# Designing a minibinder against an Aha1-like C-terminal domain

The target was the Activator of Hsp90 ATPase homologue 1/2-like C-terminal domain-containing protein.

Target sequence: MPVIETQMLIRKPVQEVFNAFIDPKLSSKFWFSHSTGKLEQGKTVQWTWEKYQHQAEVVVLAVEQNKLIKILWGSPRTAVDFIFEEIAPAQTYVKIRNFDLPFQGSELIAYIIDSTGGFTTVLDNLKAYLEHGLELNLVNDKFPPFK

Starting binder sequence: SEELRRFRRRVEELIREDPEGRRRAVRVVFRFLVRRGLNYLRFLRESFHQAAEKGDPEGARRALRLIVEELERR

Folding the sequences together gives this model.
């Protein structure tokens, strides 16, 4: 079974990088527009991409401080792990693994292509935001607006 | 186009059917977009899937309309 893997070195302390995924005051600067709450183990939140008129339910399976976040997300749902490794005091290696993919054939290939690109865009946004204070708006600018 | 009109009609018929018809509709929409290299419509496809899965025909029609409108821009 394929596992989608994307990664990025972020030149910030692991606490700061981890918290950027937990706290929607930060996550909304590089990913979605809104969330109904922080990522807490055992909770379900709803992420909104306002430009795309889309909401997704996110089930938070595990949160291990500064190490790991495990969620279920999408329709159909897939598993996503966010893995944080402190390489140095101000260098955090972030790895996103997307797996348990309920697709086959050309649909699986299409999903892998889209998910790889989407998470790479999120990590590029994150790096610009945390390291340089820049909100690049890459998620919203990836495709032209709908009518 | 004729192909797009047949696609829309087929999906609308499947939405009205039982839960199995709605699952078929989800597959039809996904395959149609994949064949055209339109993976970038993922959020619209997922919105359609959510509505079909919940048995929400109005939500499914709205998502389908947005998909069709985007395809017509080609």
């Amino acid at each position: 079974m394929p596992v989608i893997e994307t990664q990025m070195l972020i030149r910030k302390p692991v606490q700061e990088v981890f918290n950027a995924f937990i706290d929607p005051k930060l996550s909304s600067k590089f990913w979605f527009s809104h969330s109904t709450g922080k990522l807490e183990q055992g909770k379900t939140v709803q992420w909104t991409w306002e430009k795309y008129q889309h909401q997704a339910e996110v089930v938070v399976l595990a949160v291990e401080q500064n190490k790991l976040i495990k969620i279920l997300w999408g329709s159909p749902r897939t598993a996503v792990d966010f893995i944080f490794e402190e390489i140095a005091p101000a260098q955090t290696y972030v790895k996103i693994r997307n797996f348990d993919l309920p697709f086959q054939g050309s649909e699986l290939i299409a999903y892998i292509i889209d998910s790889t690109g989407g998470f790479t865009t999120v990590l590029d946004n994150l790096k610009a935001y945390l390291e340089h204070g820049l909100e690049l708006n890459l998620v919203n600018d990836k495709f032209p607006p709908f009518k | 186009s004729e192909e797009l009109r047949r696609f829309r009609r087929r999906v609308e018929e499947l939405i009205r059917e039982d839960p199995e018809g709605r699952r078929r509709a989800v597959r039809v929409v996904f395959r149609f977009l994949v064949r055209r290299g339109l993976n970038y419509l993922r959020f619209l496809r997922e919105s359609f899937h959510q509505a079909a899965e919940k048995g929400d025909p109005e939500g499914a029609r709205r998502a389908l309309r947005l998909i069709v409108e985007e395809l017509e821009r080609r």

All structures and binding changes described here came from a model's assessment of each variant's interface, so they are computed rather than measured.

## Binder helices 2, 3 and 4

Round 1 tested F30Y, which was predicted to be neutral. In binder helix 2, F30 lay against target F103 and E107. Tyrosine kept both contacts and added a hydrogen bond to the E107 backbone, with no evident gain. The starting design remained the current lead.

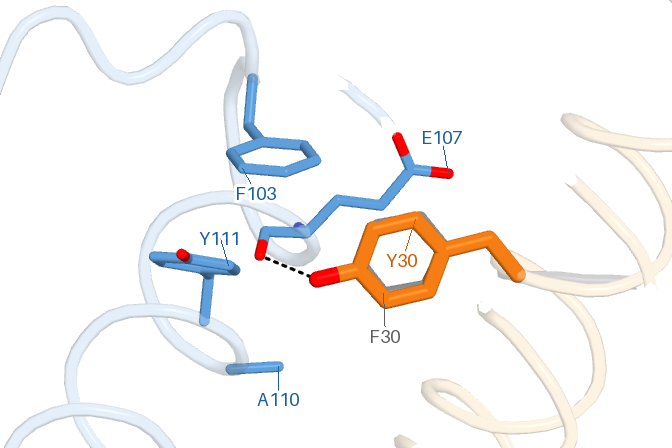
F30Y beside target F103, E107, A110 and Y111, with the old side chain gray, the new one orange and target residues blue. Throughout, dashed lines are the polar contacts of just the one model drawn; only those that persist from model to model count as bonds in the text.

Round 2 made the replacement E46K in helix 3, and the predicted effect was strongly negative. The glutamate had rested against G74 and S75 in a target loop. With lysine, the model could not place the binder reliably, so there were no new contacts to interpret.

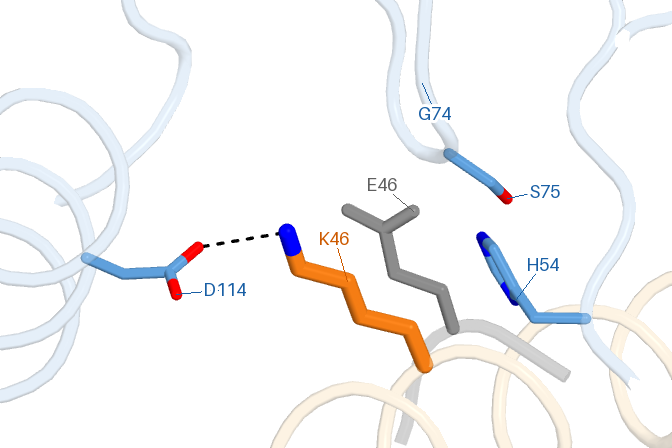
E46K with target H54, G74, S75 and D114.

In round 3, Q50H left predicted binding essentially unchanged. Q50, also in helix 3, had hydrogen-bonded to target S75 and the backbone of target Q55, whereas histidine only grazed S75. Those bonds apparently contributed little, perhaps because exposed polar groups can bond to water instead.

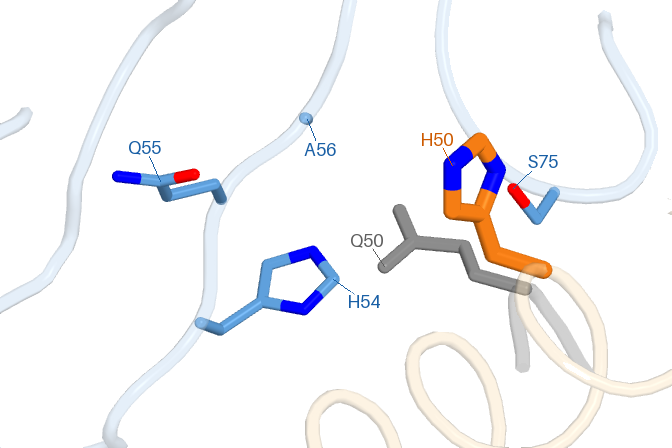
Q50H near target H54, Q55, A56 and S75.

R73E, in round 4, was neutral by the model. From helix 4, the arginine had touched target F146 and K147 and hydrogen-bonded to the backbone of P145. Glutamate kept only K147, now with a salt bridge, while binder N39 lost touch with target A110. The new charge pair may have offset the losses.

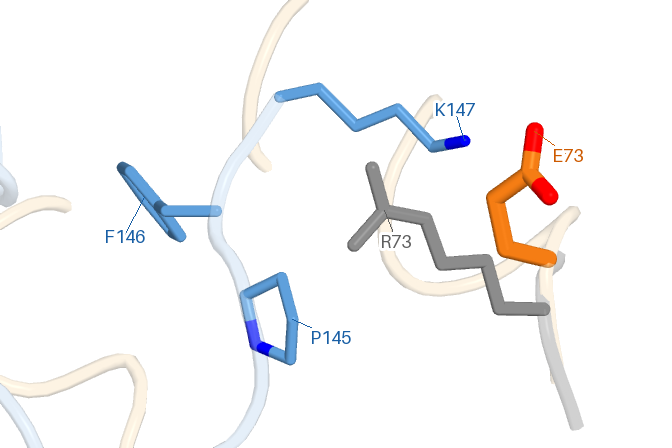
R73E alongside target P145, F146 and K147.

Round 5 tried E46R, which made the design far less likely to bind, by the model. As with lysine, the contacts with target G74 and S75 gave way to an uncertain binding arrangement. The site seemed to reject long, positive side chains, although these replacements could not separate length from charge.

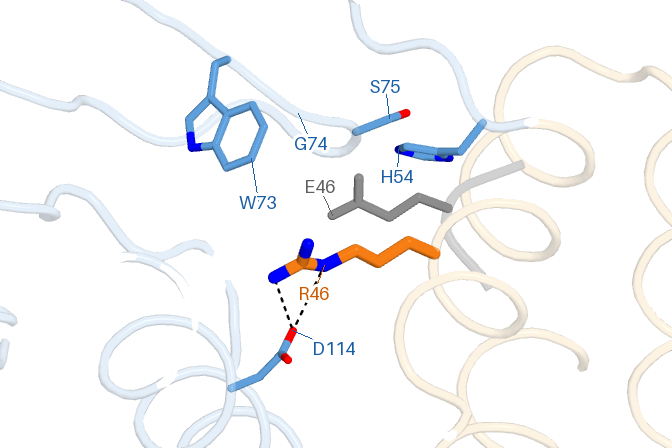
E46R with target H54, W73, G74, S75 and D114.

The predicted effect of R31L, in round 6, was negative. R31 in helix 2 had formed a salt bridge with target E107. Leucine still touched that glutamate but could not complement its charge, a plausible reason for the decline. Binder E46 also lost contact with target S75.

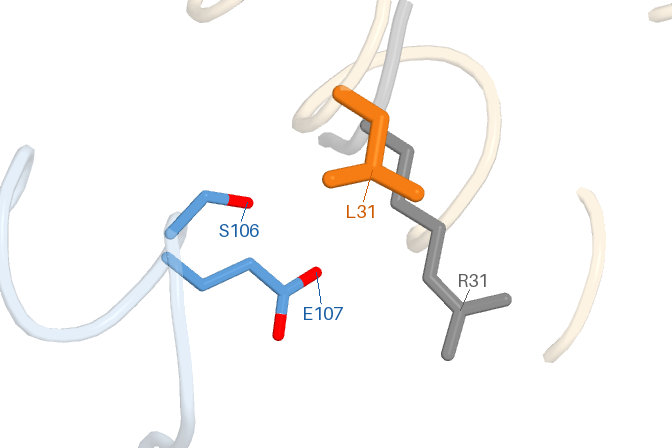
R31L next to target S106 and E107.

Round 7 introduced Q50N, with no appreciable predicted effect. The shorter amide lost the hydrogen bonds to target Q55 and S75 and only brushed the serine. Together with Q50H, this suggested that the bonds were dispensable.

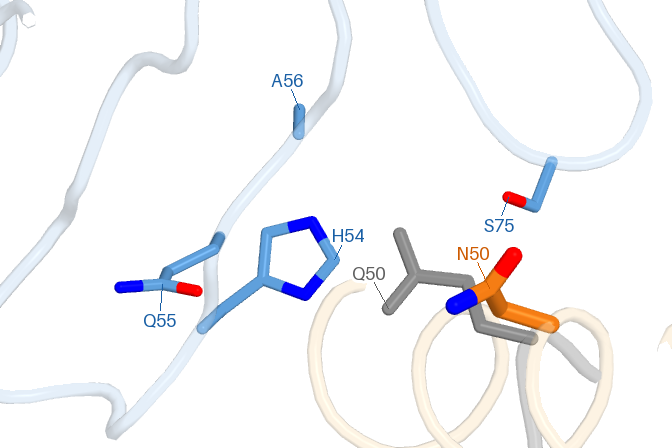
Q50N near target H54, Q55, A56 and S75.

In round 8, F43L was predicted to be deleterious. F43 in helix 3 had nestled against target W49, Y52 and H54, with a backbone hydrogen bond to H54. The leucine variant yielded no dependable placement. A smaller aliphatic side chain probably fitted this aromatic cluster less well than a flat ring.

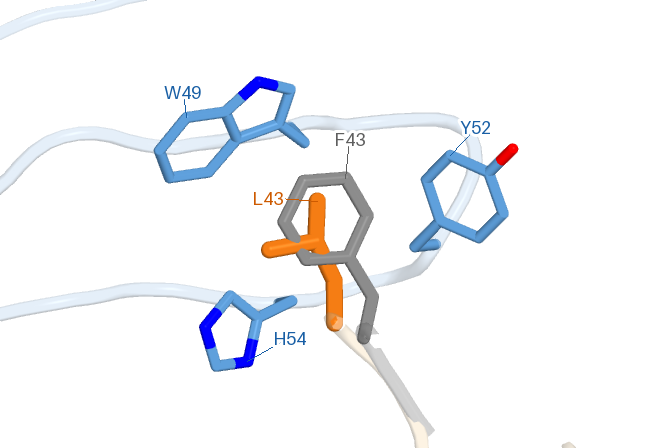
F43L among target W49, Y52 and H54.

## The binder loop and helix 3

Round 9 tested N39F, and the predicted effect was strongly positive. In the loop between binder helices 2 and 3, asparagine had touched only target A110. Phenylalanine reached F103 and Y111 as well, probably burying a hydrophobic patch that the small amide had left open.

The surrounding contacts shifted too. Binder F30 traded target E107 for P76, binder R42 traded packing against target D114 for W73, and binder F43 reached target F143. The salt bridge from binder R31 to target E107 disappeared, so it was not essential in this setting. The N39F variant became the current lead.

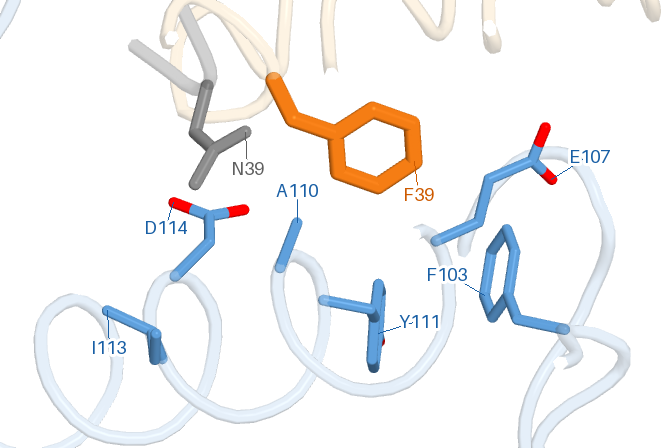
N39F with target F103, E107, A110, Y111, I113 and D114.

F39V, in round 10, left the design less likely to bind, by the model. Valine retained target A110 but fell short of F103 and Y111. Several neighboring contacts reverted, including the R31 salt bridge, while binder R45 lost a salt bridge to target D114. Hydrophobicity without sufficient reach seemed inadequate.

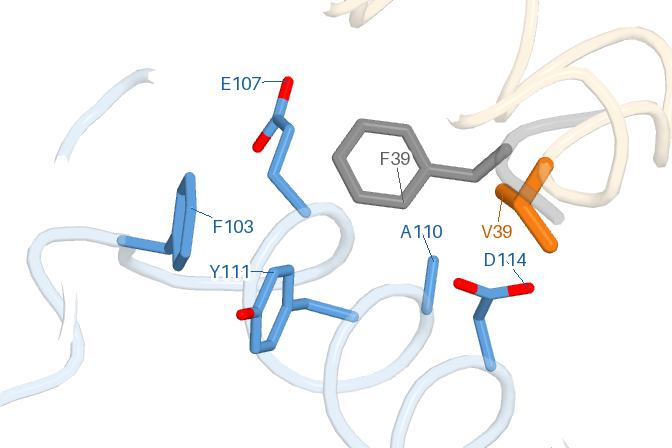
F39V with target F103, E107, A110, Y111 and D114.

Round 11 made the replacement R45I, predicted to be highly deleterious. R45 in helix 3 had paired with target D114, but isoleucine found no lasting partner. Binder F39 slipped from target F103 toward D114, and binder R42 lost target W73. Beyond its own attraction, the salt bridge may have helped position those neighbors.

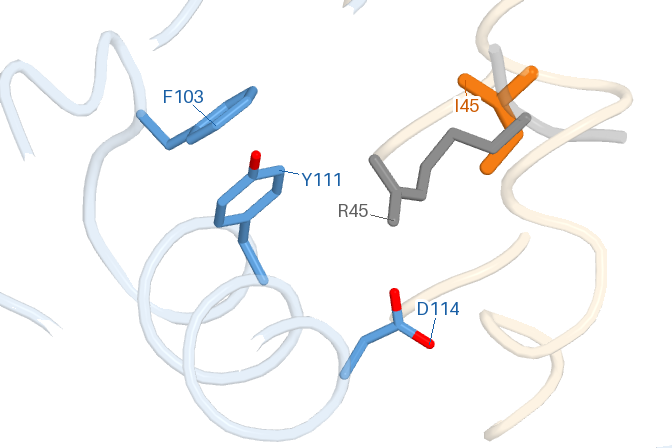
R45I near target F103, Y111 and D114.

In round 12, L44N was predicted to be neutral. The helix 3 leucine had leaned on target F146, whereas asparagine merely skimmed target Y52. Binder F43 also lost target F143, and binder F30 regained target E107. Unlike its neighbors F43 and R45, L44 appeared to bear little of the load.

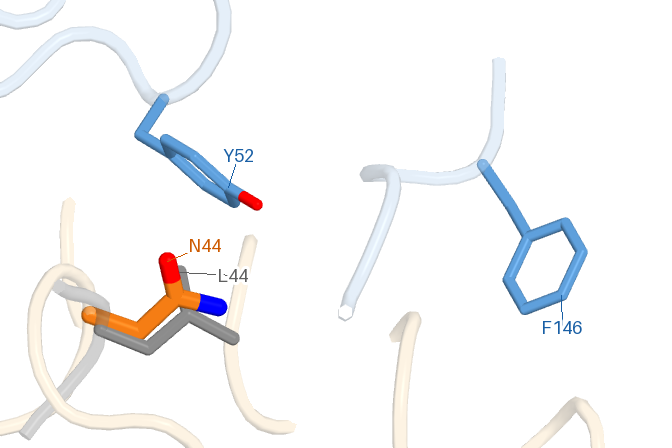
L44N with target Y52 and F146.

Round 13 tried binder H49W, which was predicted to be beneficial. Histidine in helix 3 had lain against target S75 and P76 and hydrogen-bonded to S75. Tryptophan kept the packing without that bond, and binder Q50 gained a hydrogen bond to S75. The broader ring may have covered the proline better, a common favorable pairing. H49W joined N39F in the current lead.

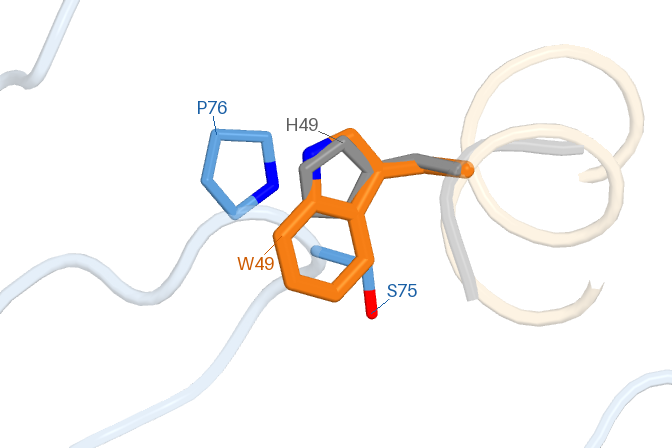
Binder H49W against target S75 and P76.

For F39S, in round 14, the predicted effect was strongly negative. Serine gave up the ring's packing against target F103, A110 and Y111, making only glancing contact with A110 and D114. The salt bridge from binder R45 to target D114 vanished, and a hydrogen bond gained between binder R42 and target Y111 did not compensate. Asparagine, valine and serine had all fared worse than phenylalanine, consistent with a need for a large hydrophobic surface.

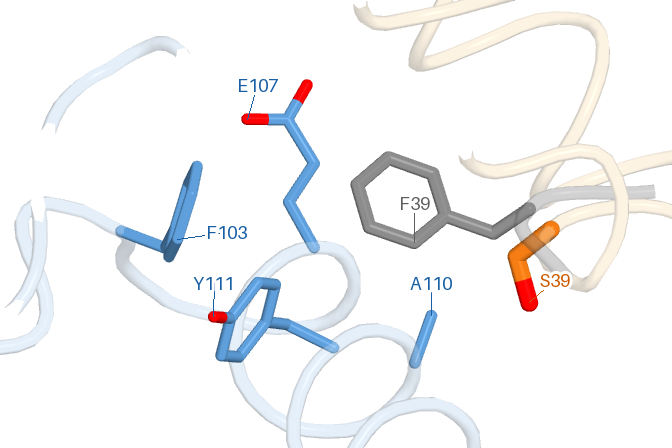
F39S with target F103, E107, A110 and Y111.

## Around the target's C-terminal segment

Round 15 introduced Y40N in the binder loop, making the design more likely to bind, by the model. Tyrosine had lain against target F143 and P144, while asparagine sat by target D114 and K142. Binder L41 moved from P144 to F143, and binder R42 gained a hydrogen bond to target Y111, although binder F43 lost F143 and binder E70 lost P144. A small polar residue may have suited the charged neighbors or let the loop settle, but the contacts alone did not decide the matter. Y40N was carried into the current lead.

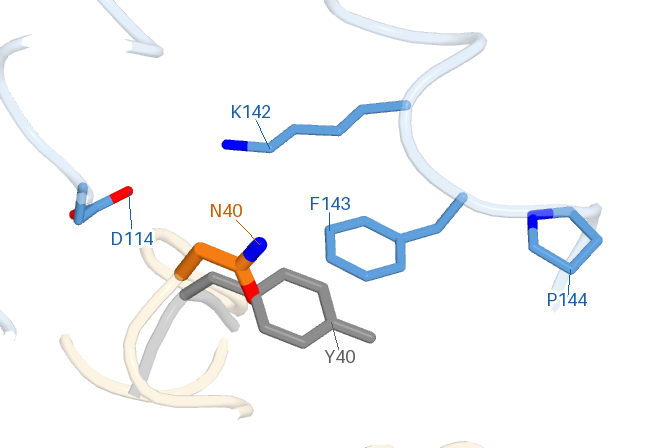
Y40N beside target D114, K142, F143 and P144.

In round 16, E70M made little predicted difference. The helix 4 glutamate had touched target F143, and methionine met P144 and F146 instead. Binder E69 also reached target F146, and binder R42 gained packing against target D114. The added hydrophobic contact brought no clear benefit, and the current lead kept E70.

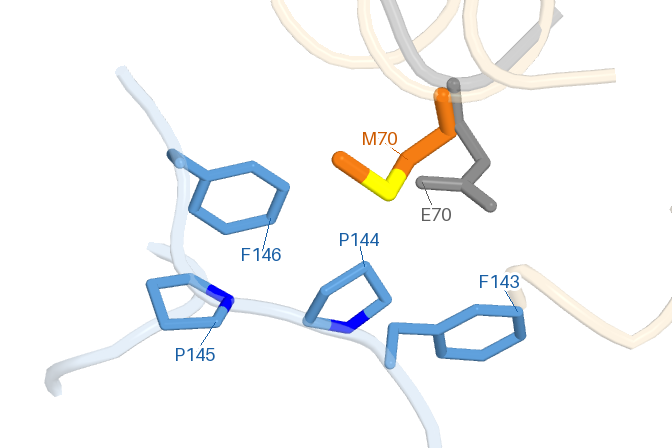
E70M with target F143, P144, P145 and F146.

## The complete interface

The best design overall combined N39F, H49W and Y40N. It had a confidently modelled interface and was predicted to be far more likely to bind than the starting design.

Final binder sequence: SEELRRFRRRVEELIREDPEGRRRAVRVVFRFLVRRGLFNLRFLRESFWQAAEKGDPEGARRALRLIVEELERR

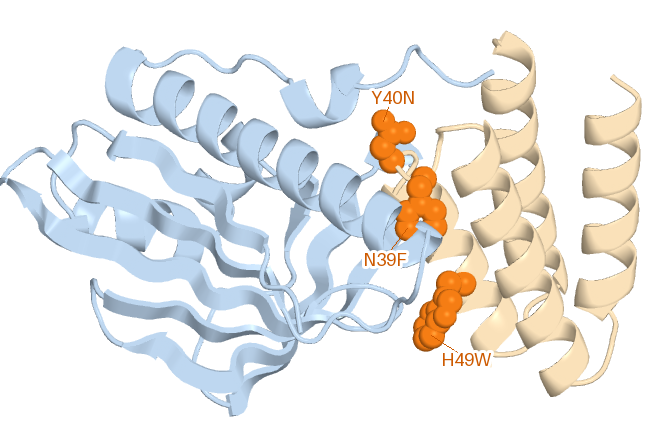
The whole final complex, with the target pale blue, the binder pale orange and side chains that differ from the start as orange spheres.

The predictions favored an interface carried by the binder's loop and helix 3. They preferred aromatic rings at three binder positions: F39 against target F103, A110 and Y111; F43 against target W49, Y52 and H54; and tryptophan at 49 over target S75 and P76. Polar residues completed the fit, with binder R45 paired to target D114, binder E46 against target G74 and S75, and asparagine preferred to tyrosine at binder position 40. Binder R42 also bonded to target Y111 and D114, but was never varied.

The model disfavored small side chains at binder position 39, leucine at 43, loss of the arginine at 45, and lysine or arginine at 46. Arginine was preferable to leucine at 31 in the starting design, though its salt bridge was absent from the final one. Binder positions 30, 44, 50, 70 and 73 tolerated the replacements tried, making them the likeliest places for variation at little predicted cost.